# Mutating a minibinder against GTP cyclohydrolase 1 feedback regulatory protein

The target is GTP cyclohydrolase 1 feedback regulatory protein.

Target sequence: MPYVLISTLIRLEIGPTIVGDEHSDVALMKELGATLHHRAGNPFKEWSVEDPPRIVLDKLEVLGYKLVGTTGIGQTAIWTLHKP

Starting binder sequence: SERELREILAELRRTLRELRRRARGADPLELMIIGHAVRMAARNGRDALEAARREFPGSPLGPELERLIREYHRLSAELERAYEEREARARNS

The two are predicted to dock like this:
């Protein structure tokens, strides 16, 4: 599936930005400079970068991704992008 | 403060109800988005739980947060299965 989701938990202006999960393309994650983390106590892994969301969005645009939507759920802002 | 952690707990409860509501009838893309939000909320909950255990070890906040985080983990697993089922139907239609 050619969709990419990025999000931040609390602050839109400051990192870290979550850029992937266990199913994410590792090559893309490395292109974004992401590091894979497994937080103790959670049964899932996530990729994150120190960059704020706007920088990650700029990088994804250079890579050919287009923003298709944004949503807020609870304290999380989520951007959905698609590469045709 | 303990009040701030209590507020986070309340927000996580409201968010769980919202996520369950939105997941009903969601298509695969929406399920993927909801699943992402579930995992992010569980991360926030884990941070709050660790703070509660460290700063207020005698408070019921720790056990309450732990129970809520388990609900988020169950929902994450349910959404992953629902996503896989709906993707399979889309391929076979």
């Amino acid at each position: 599936m050619p969709y990419v989701l990025i999000s931040t938990l609390i602050r839109l202006e400051i990192g870290p930005t979550i850029v992937g999960d266990e199913h994410s393309d590792v090559a893309l994650m490395k292109e974004l400079g992401a590091t894979l983390h497994h937080r103790a106590g959670n049964p899932f892994k996530e990729w994150s970068v120190e960059d704020p969301p706007r920088i990650v969005l700029d990088k994804l645009e250079v890579l050919g991704y287009k923003l298709v939507g944004t949503t807020g759920i609870g304290q999380t802002a989520i951007w959905t992008l698609h590469k045709p | 403060s303990e009040r701030e952690l209590r507020e986070i707990l309340a927000e996580l409860r409201r968010t769980l109800r919202e996520l369950r509501r939105r997941a009903r009838g969601a298509d695969p893309l929406e399920l993927m988005i909801i699943g992402h939000a579930v995992r992010m909320a569980a991360r926030n909950g884990r941070d709050a739980l660790e703070a509660a255990r460290r700063e207020f070890p005698g408070s019921p906040l720790g056990p309450e947060l732990e129970r809520l985080i388990r609900e988020y983990h169950r929902l994450s697993a349910e959404l992953e299965r629902a996503y896989e089922e709906r993707e399979a139907r889309a391929r076979n239609s």

All structures and binding outcomes here are computed predictions, not measurements.

## Variant 1: I8E and R46Q

Binder I8, on helix 1, has no steady target contact. R46, on helix 2, rests against target loop residues R39 and G41 and hydrogen-bonds to the latter's backbone.

Predicted affinity rises, and both mutations are kept. E8 grazes target Q75, Q46 retains only the G41 packing, and binder E50 and H73 lose polar contacts. These changes do not explain the gain.

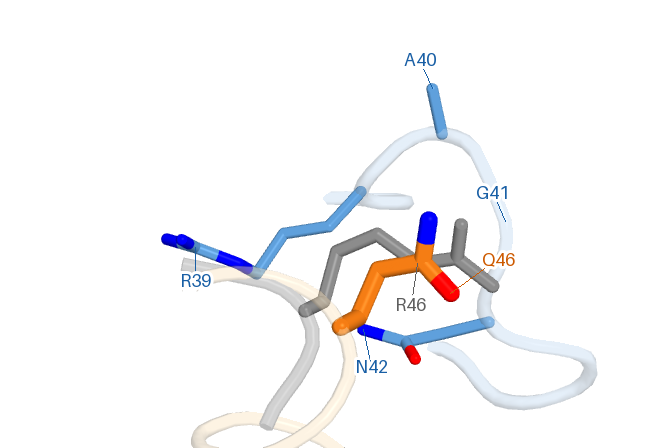
R46Q near target R39 and G41, with the old side chain gray, the new one orange and target residues blue. Here and below, any dashes link polar atoms that lie close in one sampled model; the text counts only contacts that most of the models share.

## Variant 2: A42Y and Y83I

Binder A42, on helix 2, sits against target F44, while Y83, on helix 3, brushes target M1. The modelled interaction gets weaker, and the pair is dropped. The binder cannot be placed reliably. Tyrosine may crowd F44, but either mutation could be responsible.

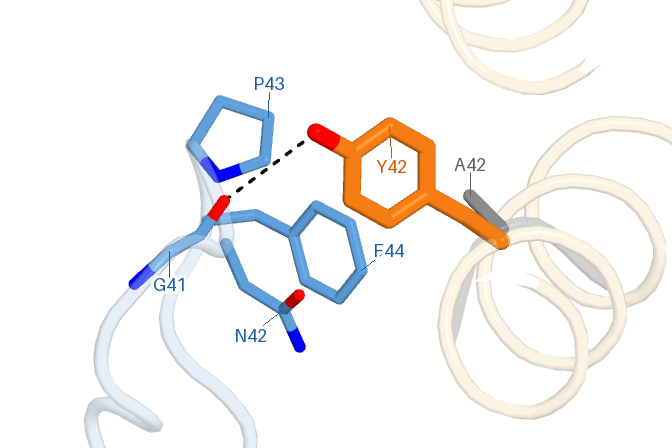
A42Y beside target P43 and F44.

## Variant 3: E11N and E80Y

Binder E11, on helix 1, lies against target Q75, and E80, on helix 3, hydrogen-bonds to target H23. Predicted affinity falls, so neither mutation stays. Y80 keeps the hydrogen bond and adds packing, while N11 hardly reaches Q75. Removing two negative charges may contribute.

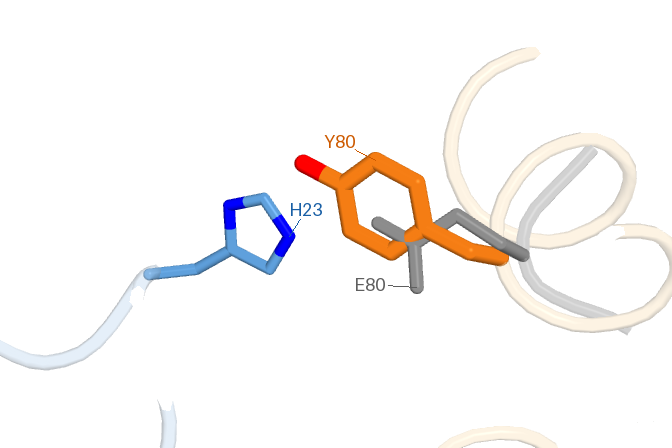
E80Y beside target H23.

## Variant 4: E8M and L29D

Binder E8 only skims target Q75, whereas L29, on helix 2, packs against target Y3. Predicted affinity falls sharply, and the variant is discarded. No reliable pose emerges, but aspartate plausibly suits this aromatic contact poorly, since shielding a charge from water is costly.

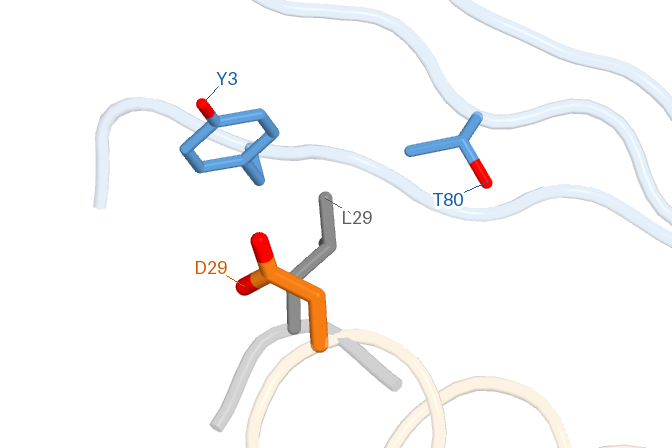
L29D near target Y3 and T80.

## Variant 5: E11N and N44Q

Binder E11 contacts target Q75, and N44, on helix 2, lightly touches target L9 and Q75. Predicted affinity holds steady, leaving the best design so far unchanged. The longer Q44 packs against L9 and hydrogen-bonds to target T76, perhaps offsetting N11's looser contact with Q75.

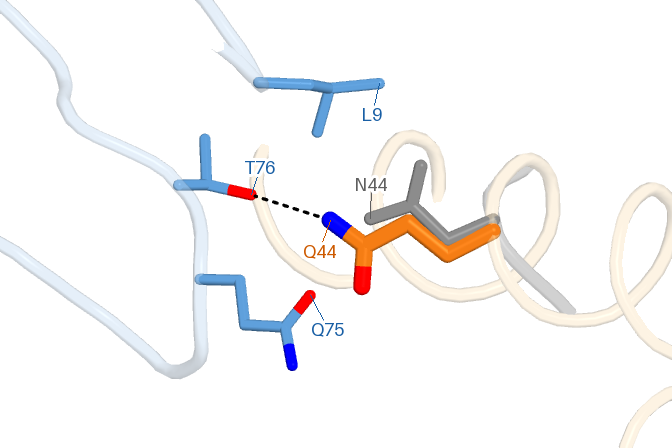
N44Q among target L9, Q75 and T76.

## Variant 6: L19Q and R39H

Binder L19, on helix 1, meets target I73. Binder R39, on helix 2, forms a salt bridge with target D21 and leans on target F44.

The modelled interaction is about as strong as before, and neither mutation is adopted. Both new side chains keep their packing partners, but the salt bridge disappears and binder R22 leaves I73. That bridge seems dispensable in this setting.

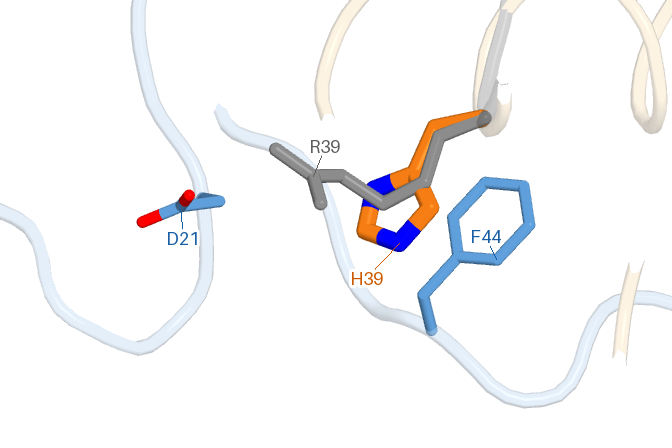
R39H near target D21 and F44.

## Variant 7: Q46N

Binder Q46 rests on target G41. Shortening it leaves predicted affinity essentially level, so glutamine stays. N46 keeps that contact and hydrogen-bonds to the backbone of target A40. Binder I33 gains target I78 while binder A42 loses target F44, so the changes may cancel.

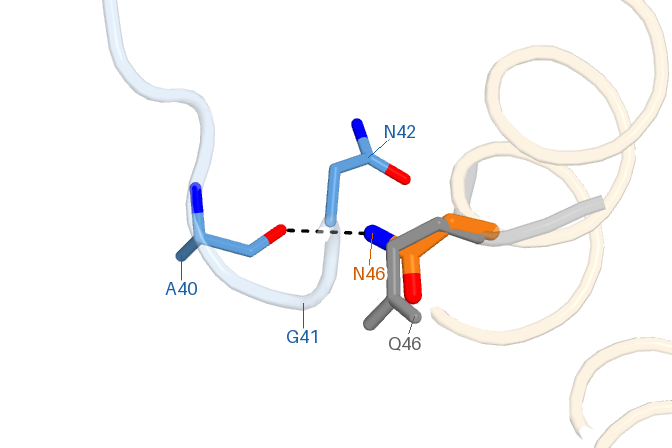
Q46N beside target A40 and G41.

## Variant 8: R39I and Q46V

Binder R39 engages target D21 and F44, and binder Q46 touches target G41. With these substitutions predicted affinity falls, and both are dropped. I39 keeps only the F44 contact, while V46 packs against target R39 and G41. Two nonpolar replacements may suit these partly charged surroundings poorly.

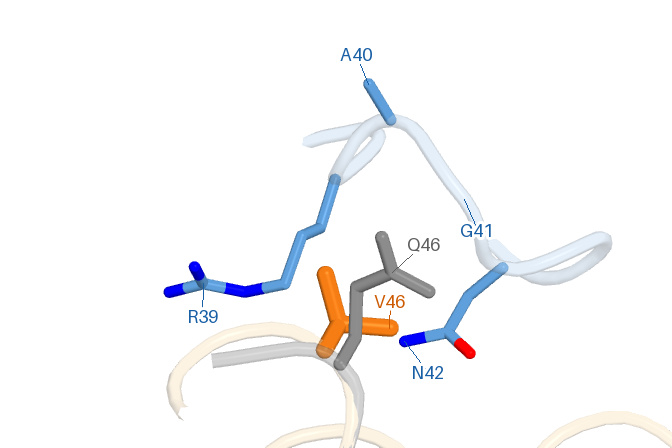
Q46V along the target loop from R39 to N42.

## Variant 9: M32L and Q46F

Binder M32, on helix 2, covers target Y3 and L5, while binder Q46 meets target G41. The result is a weaker modelled interaction, and the pair is set aside. F46 lies against target A40 and G41, L32 scarcely reaches L5, and binder I33 loses L5. Looser strand packing or a bulky ring at the loop could be the cause.

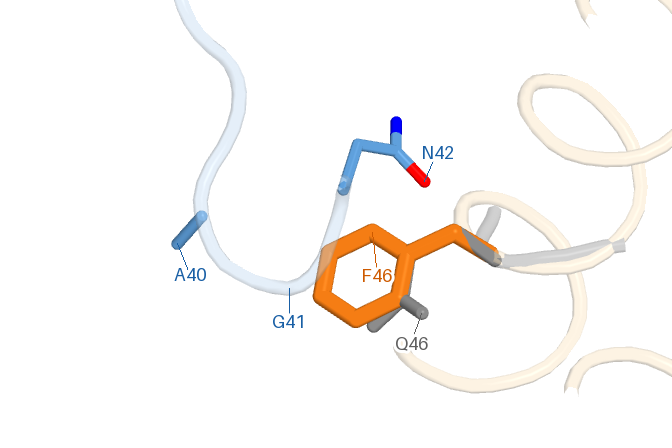
Q46F beside target A40 and G41.

## Variant 10: M32L and I69V

Binder M32 again starts against target Y3 and L5; I69, on helix 3, has no lasting target contact. Predicted affinity barely moves, and nothing is carried forward. L32 now touches target M1, and V69 stays out of the interface. Leucine seems tolerable here, which shifts suspicion in variant 9 toward Q46F.

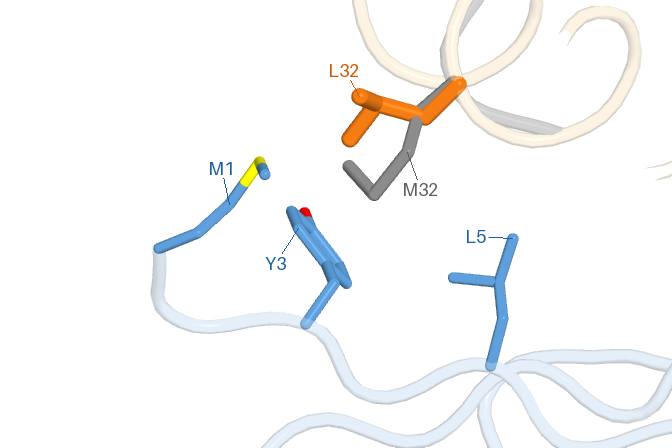
M32L near target M1, Y3 and L5.

## Variant 11: E18W and M40F

Binder E18, on helix 1, grazes target G74, and M40, on helix 2, sits on target I18 and T76. The modelled interaction weakens, so both mutations are rejected. W18 reaches target I73, and F40 contacts target T8, L9 and T76. Binder R22 and R43 lose packing, suggesting that the rings displace useful neighbours.

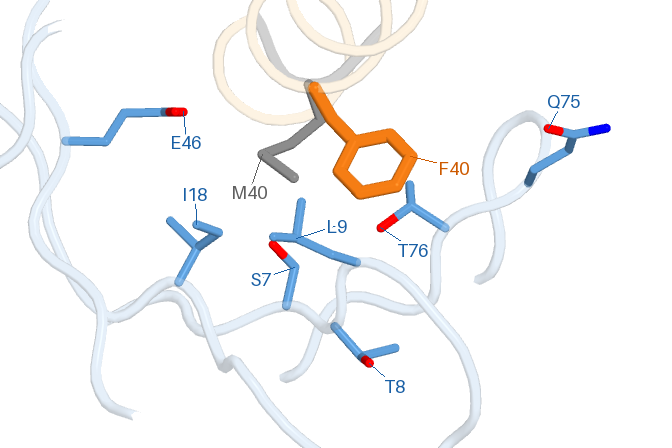
M40F among target T8, L9, I18 and T76.

## Variant 12: L29A and Y83I

Binder L29 lies on target Y3, and binder Y83 just reaches target M1. Predicted affinity falls, and the best design so far stands. The pose is uncertain. Alanine may be too short for Y3, although Y83I has now appeared in two losing variants.

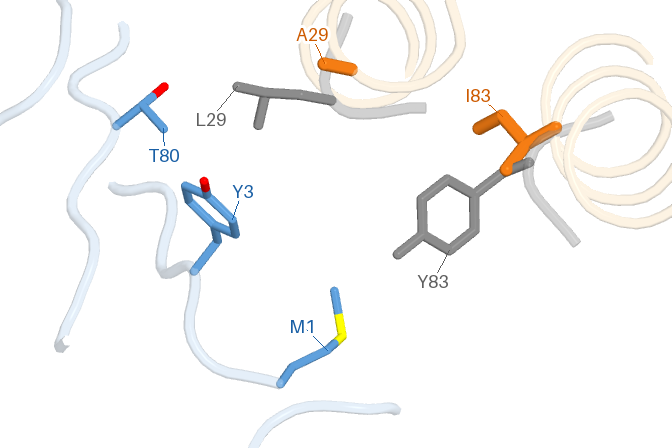
L29A and Y83I with target M1, Y3 and T80.

## Variant 13: I33R and N44Q

Binder I33, on helix 2, packs against target L5, while binder N44 brushes target L9 and Q75. Predicted affinity rises sharply, making this the best design so far.

R33 lies across target L5 and I78 and hydrogen-bonds to target T80, and Q44 settles against L9. Binder L29, H36 and R39 also gain packing. Arginine probably fits because its carbon chain covers nonpolar strand residues while its tip reaches a hydroxyl. N44Q brought no gain alongside E11N, which points toward I33R without isolating it.

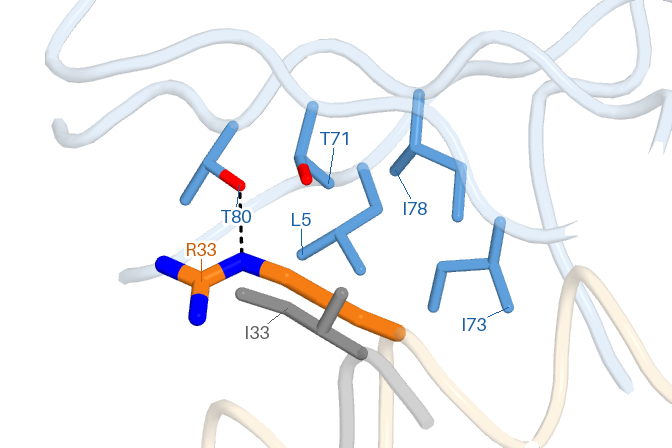
I33R among target L5, I78 and T80.

## Variant 14: L19Y and R39K

Binder L19 touches target I73. Binder R39 now forms salt bridges with both target D21 and E46, besides resting on target F44. The modelled interaction gets much weaker, and the pair is discarded. Without a dependable pose, reasons are tentative: tyrosine may be too large, or lysine may fail to span both acids.

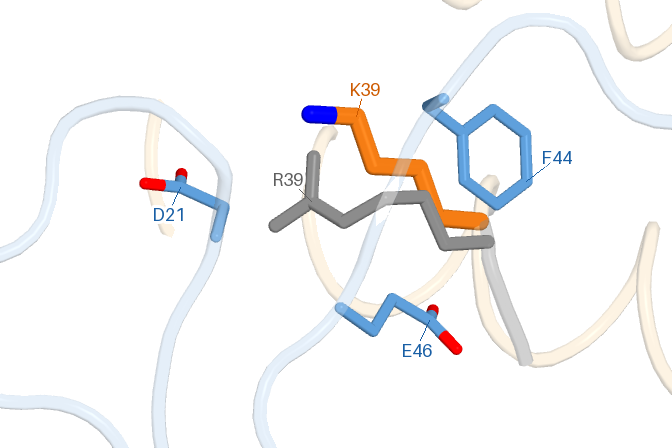
R39K near target D21, F44 and E46.

## Variant 15: L19I

Binder L19, against target I73, becomes its isomer, which branches closer to the backbone. Predicted affinity rises, and the mutation is kept.

I19 still contacts I73, but its helix engages further: binder E11 packs against target Q75, and binder E18 meets I73 and hydrogen-bonds to the backbone of target G74. The altered shape probably seats helix 1 better.

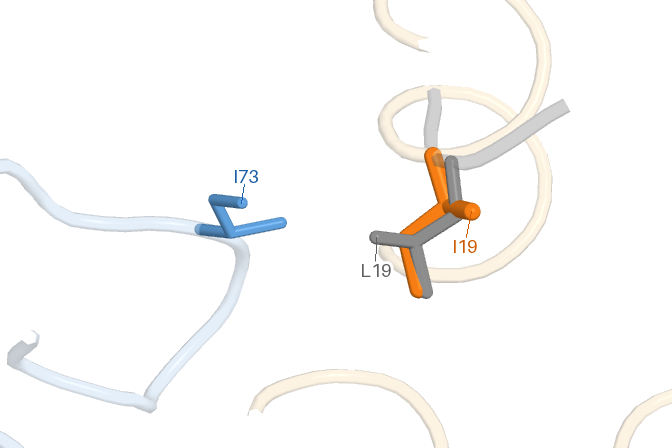
L19I beside target I73.

## Variant 16: R33I and Y83H

Binder R33 spans target L5, I78 and T80, and binder Y83 now rests on target H23. Predicted affinity falls, so neither change is kept. I33 and H83 preserve the packing, but the T80 hydrogen bond goes, as do binder Q46's bonds to the target loop. This supports a role for arginine's polar tip, though Y83H may contribute.

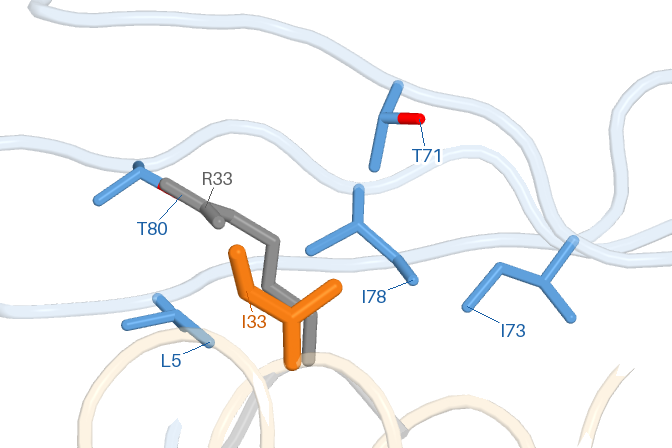
R33I among target L5, I78 and T80.

## Variant 17: L29Y

Binder L29 packs against target Y3 and T80. Tyrosine makes the modelled interaction far weaker, and leucine stays. Y29 keeps Y3 but loses T80, and binder Q46 loses its hydrogen bond to target N42. Together with the aspartate and alanine variants, this suggests a need for a medium-sized nonpolar side chain.

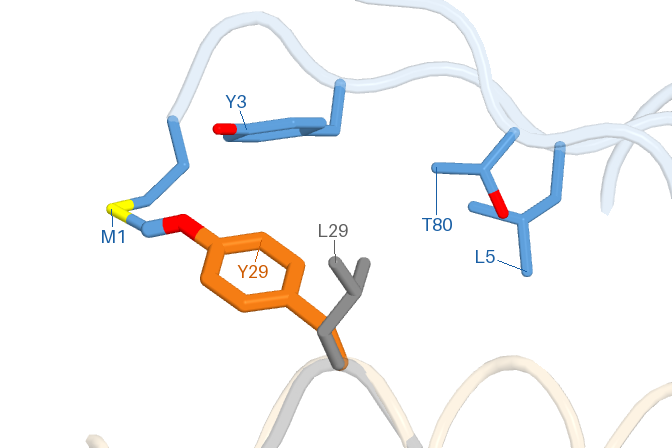
L29Y near target Y3 and T80.

## Variant 18: M32Y and M40I

Binder M32 now contacts target M1 and L5, and binder M40 contacts target T8, L9 and T76. Predicted affinity falls steeply, and both methionines remain. Y32 keeps the same partners, while I40 trades T8 and L9 for target I18. Binder H36 loses target I78, and binder R39 loses target E46. Less flexible side chains may unsettle helix 2.

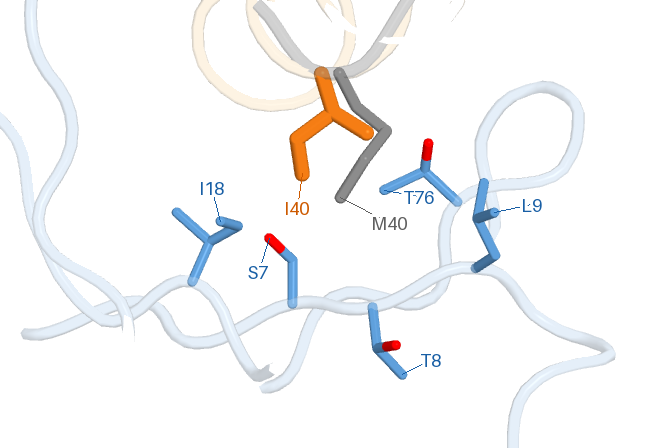
M40I among target T8, L9, I18 and T76.

## Variant 19: I34V and R39H

Binder I34, on helix 2, skims target I73, while binder R39 engages target D21, E46 and F44. The modelled interaction becomes much weaker, and the pair is dropped.

V34 still skims I73, but H39 loses both salt bridges, and binder Q46 loses hydrogen bonds to the target loop. R39H was tolerated in variant 6, when arginine bridged only to D21. It may cost more now that E46 is also a partner, though I34V cannot be excluded.

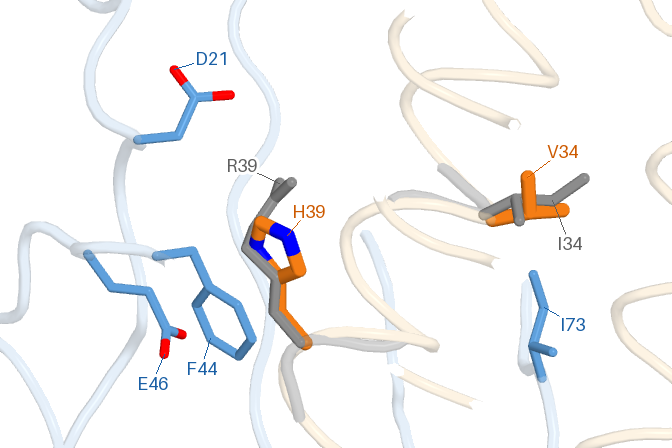
R39H and I34V with target D21, F44, E46 and I73.

## The overall best design

Variant 15 is the overall best, carrying I8E, L19I, I33R, N44Q and R46Q. Its predicted affinity is far above the starting design's, and its interface is modelled with confidence.

Final sequence: SERELREELAELRRTLREIRRRARGADPLELMRIGHAVRMAARQGQDALEAARREFPGSPLGPELERLIREYHRLSAELERAYEEREARARNS

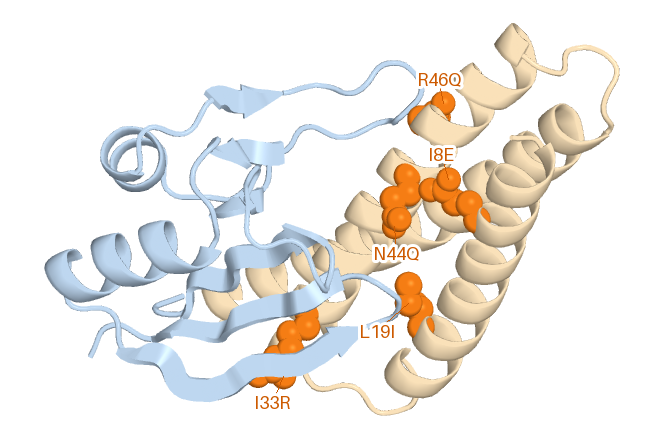
The final complex, target pale blue and binder pale orange, with side chains that differ from the start as orange spheres.

## What this target wants from a binder

The predictions favor a binder whose helix 2 covers the target's strands with closely fitted side chains. Position 29 prefers leucine against target Y3 and T80. Position 33 appears to suit a long, polar-tipped residue that crosses target L5 and I78 to bond with T80. Flexible methionine looks safest at 40, and arginine at 39 pairs with target D21 and E46. Binder H36 hydrogen-bonds to target S7 and packs around it, but no variant tests it.

On helix 1, the predictions favor isoleucine at 19 against target I73. Glutamines at binder 44 and 46 offer hydrogen bonds to target loops, though their separate benefits are unproven.

They argue against tyrosine at binder position 29. Less certainly, because the mutations came in pairs, they disfavor shrinking or charging that position, replacing R39 once it bridges both acids, and adding aromatic bulk along the interface. Extra contacts alone do not reliably raise predicted affinity, so judge each mutation by what its neighbours gain or lose as well.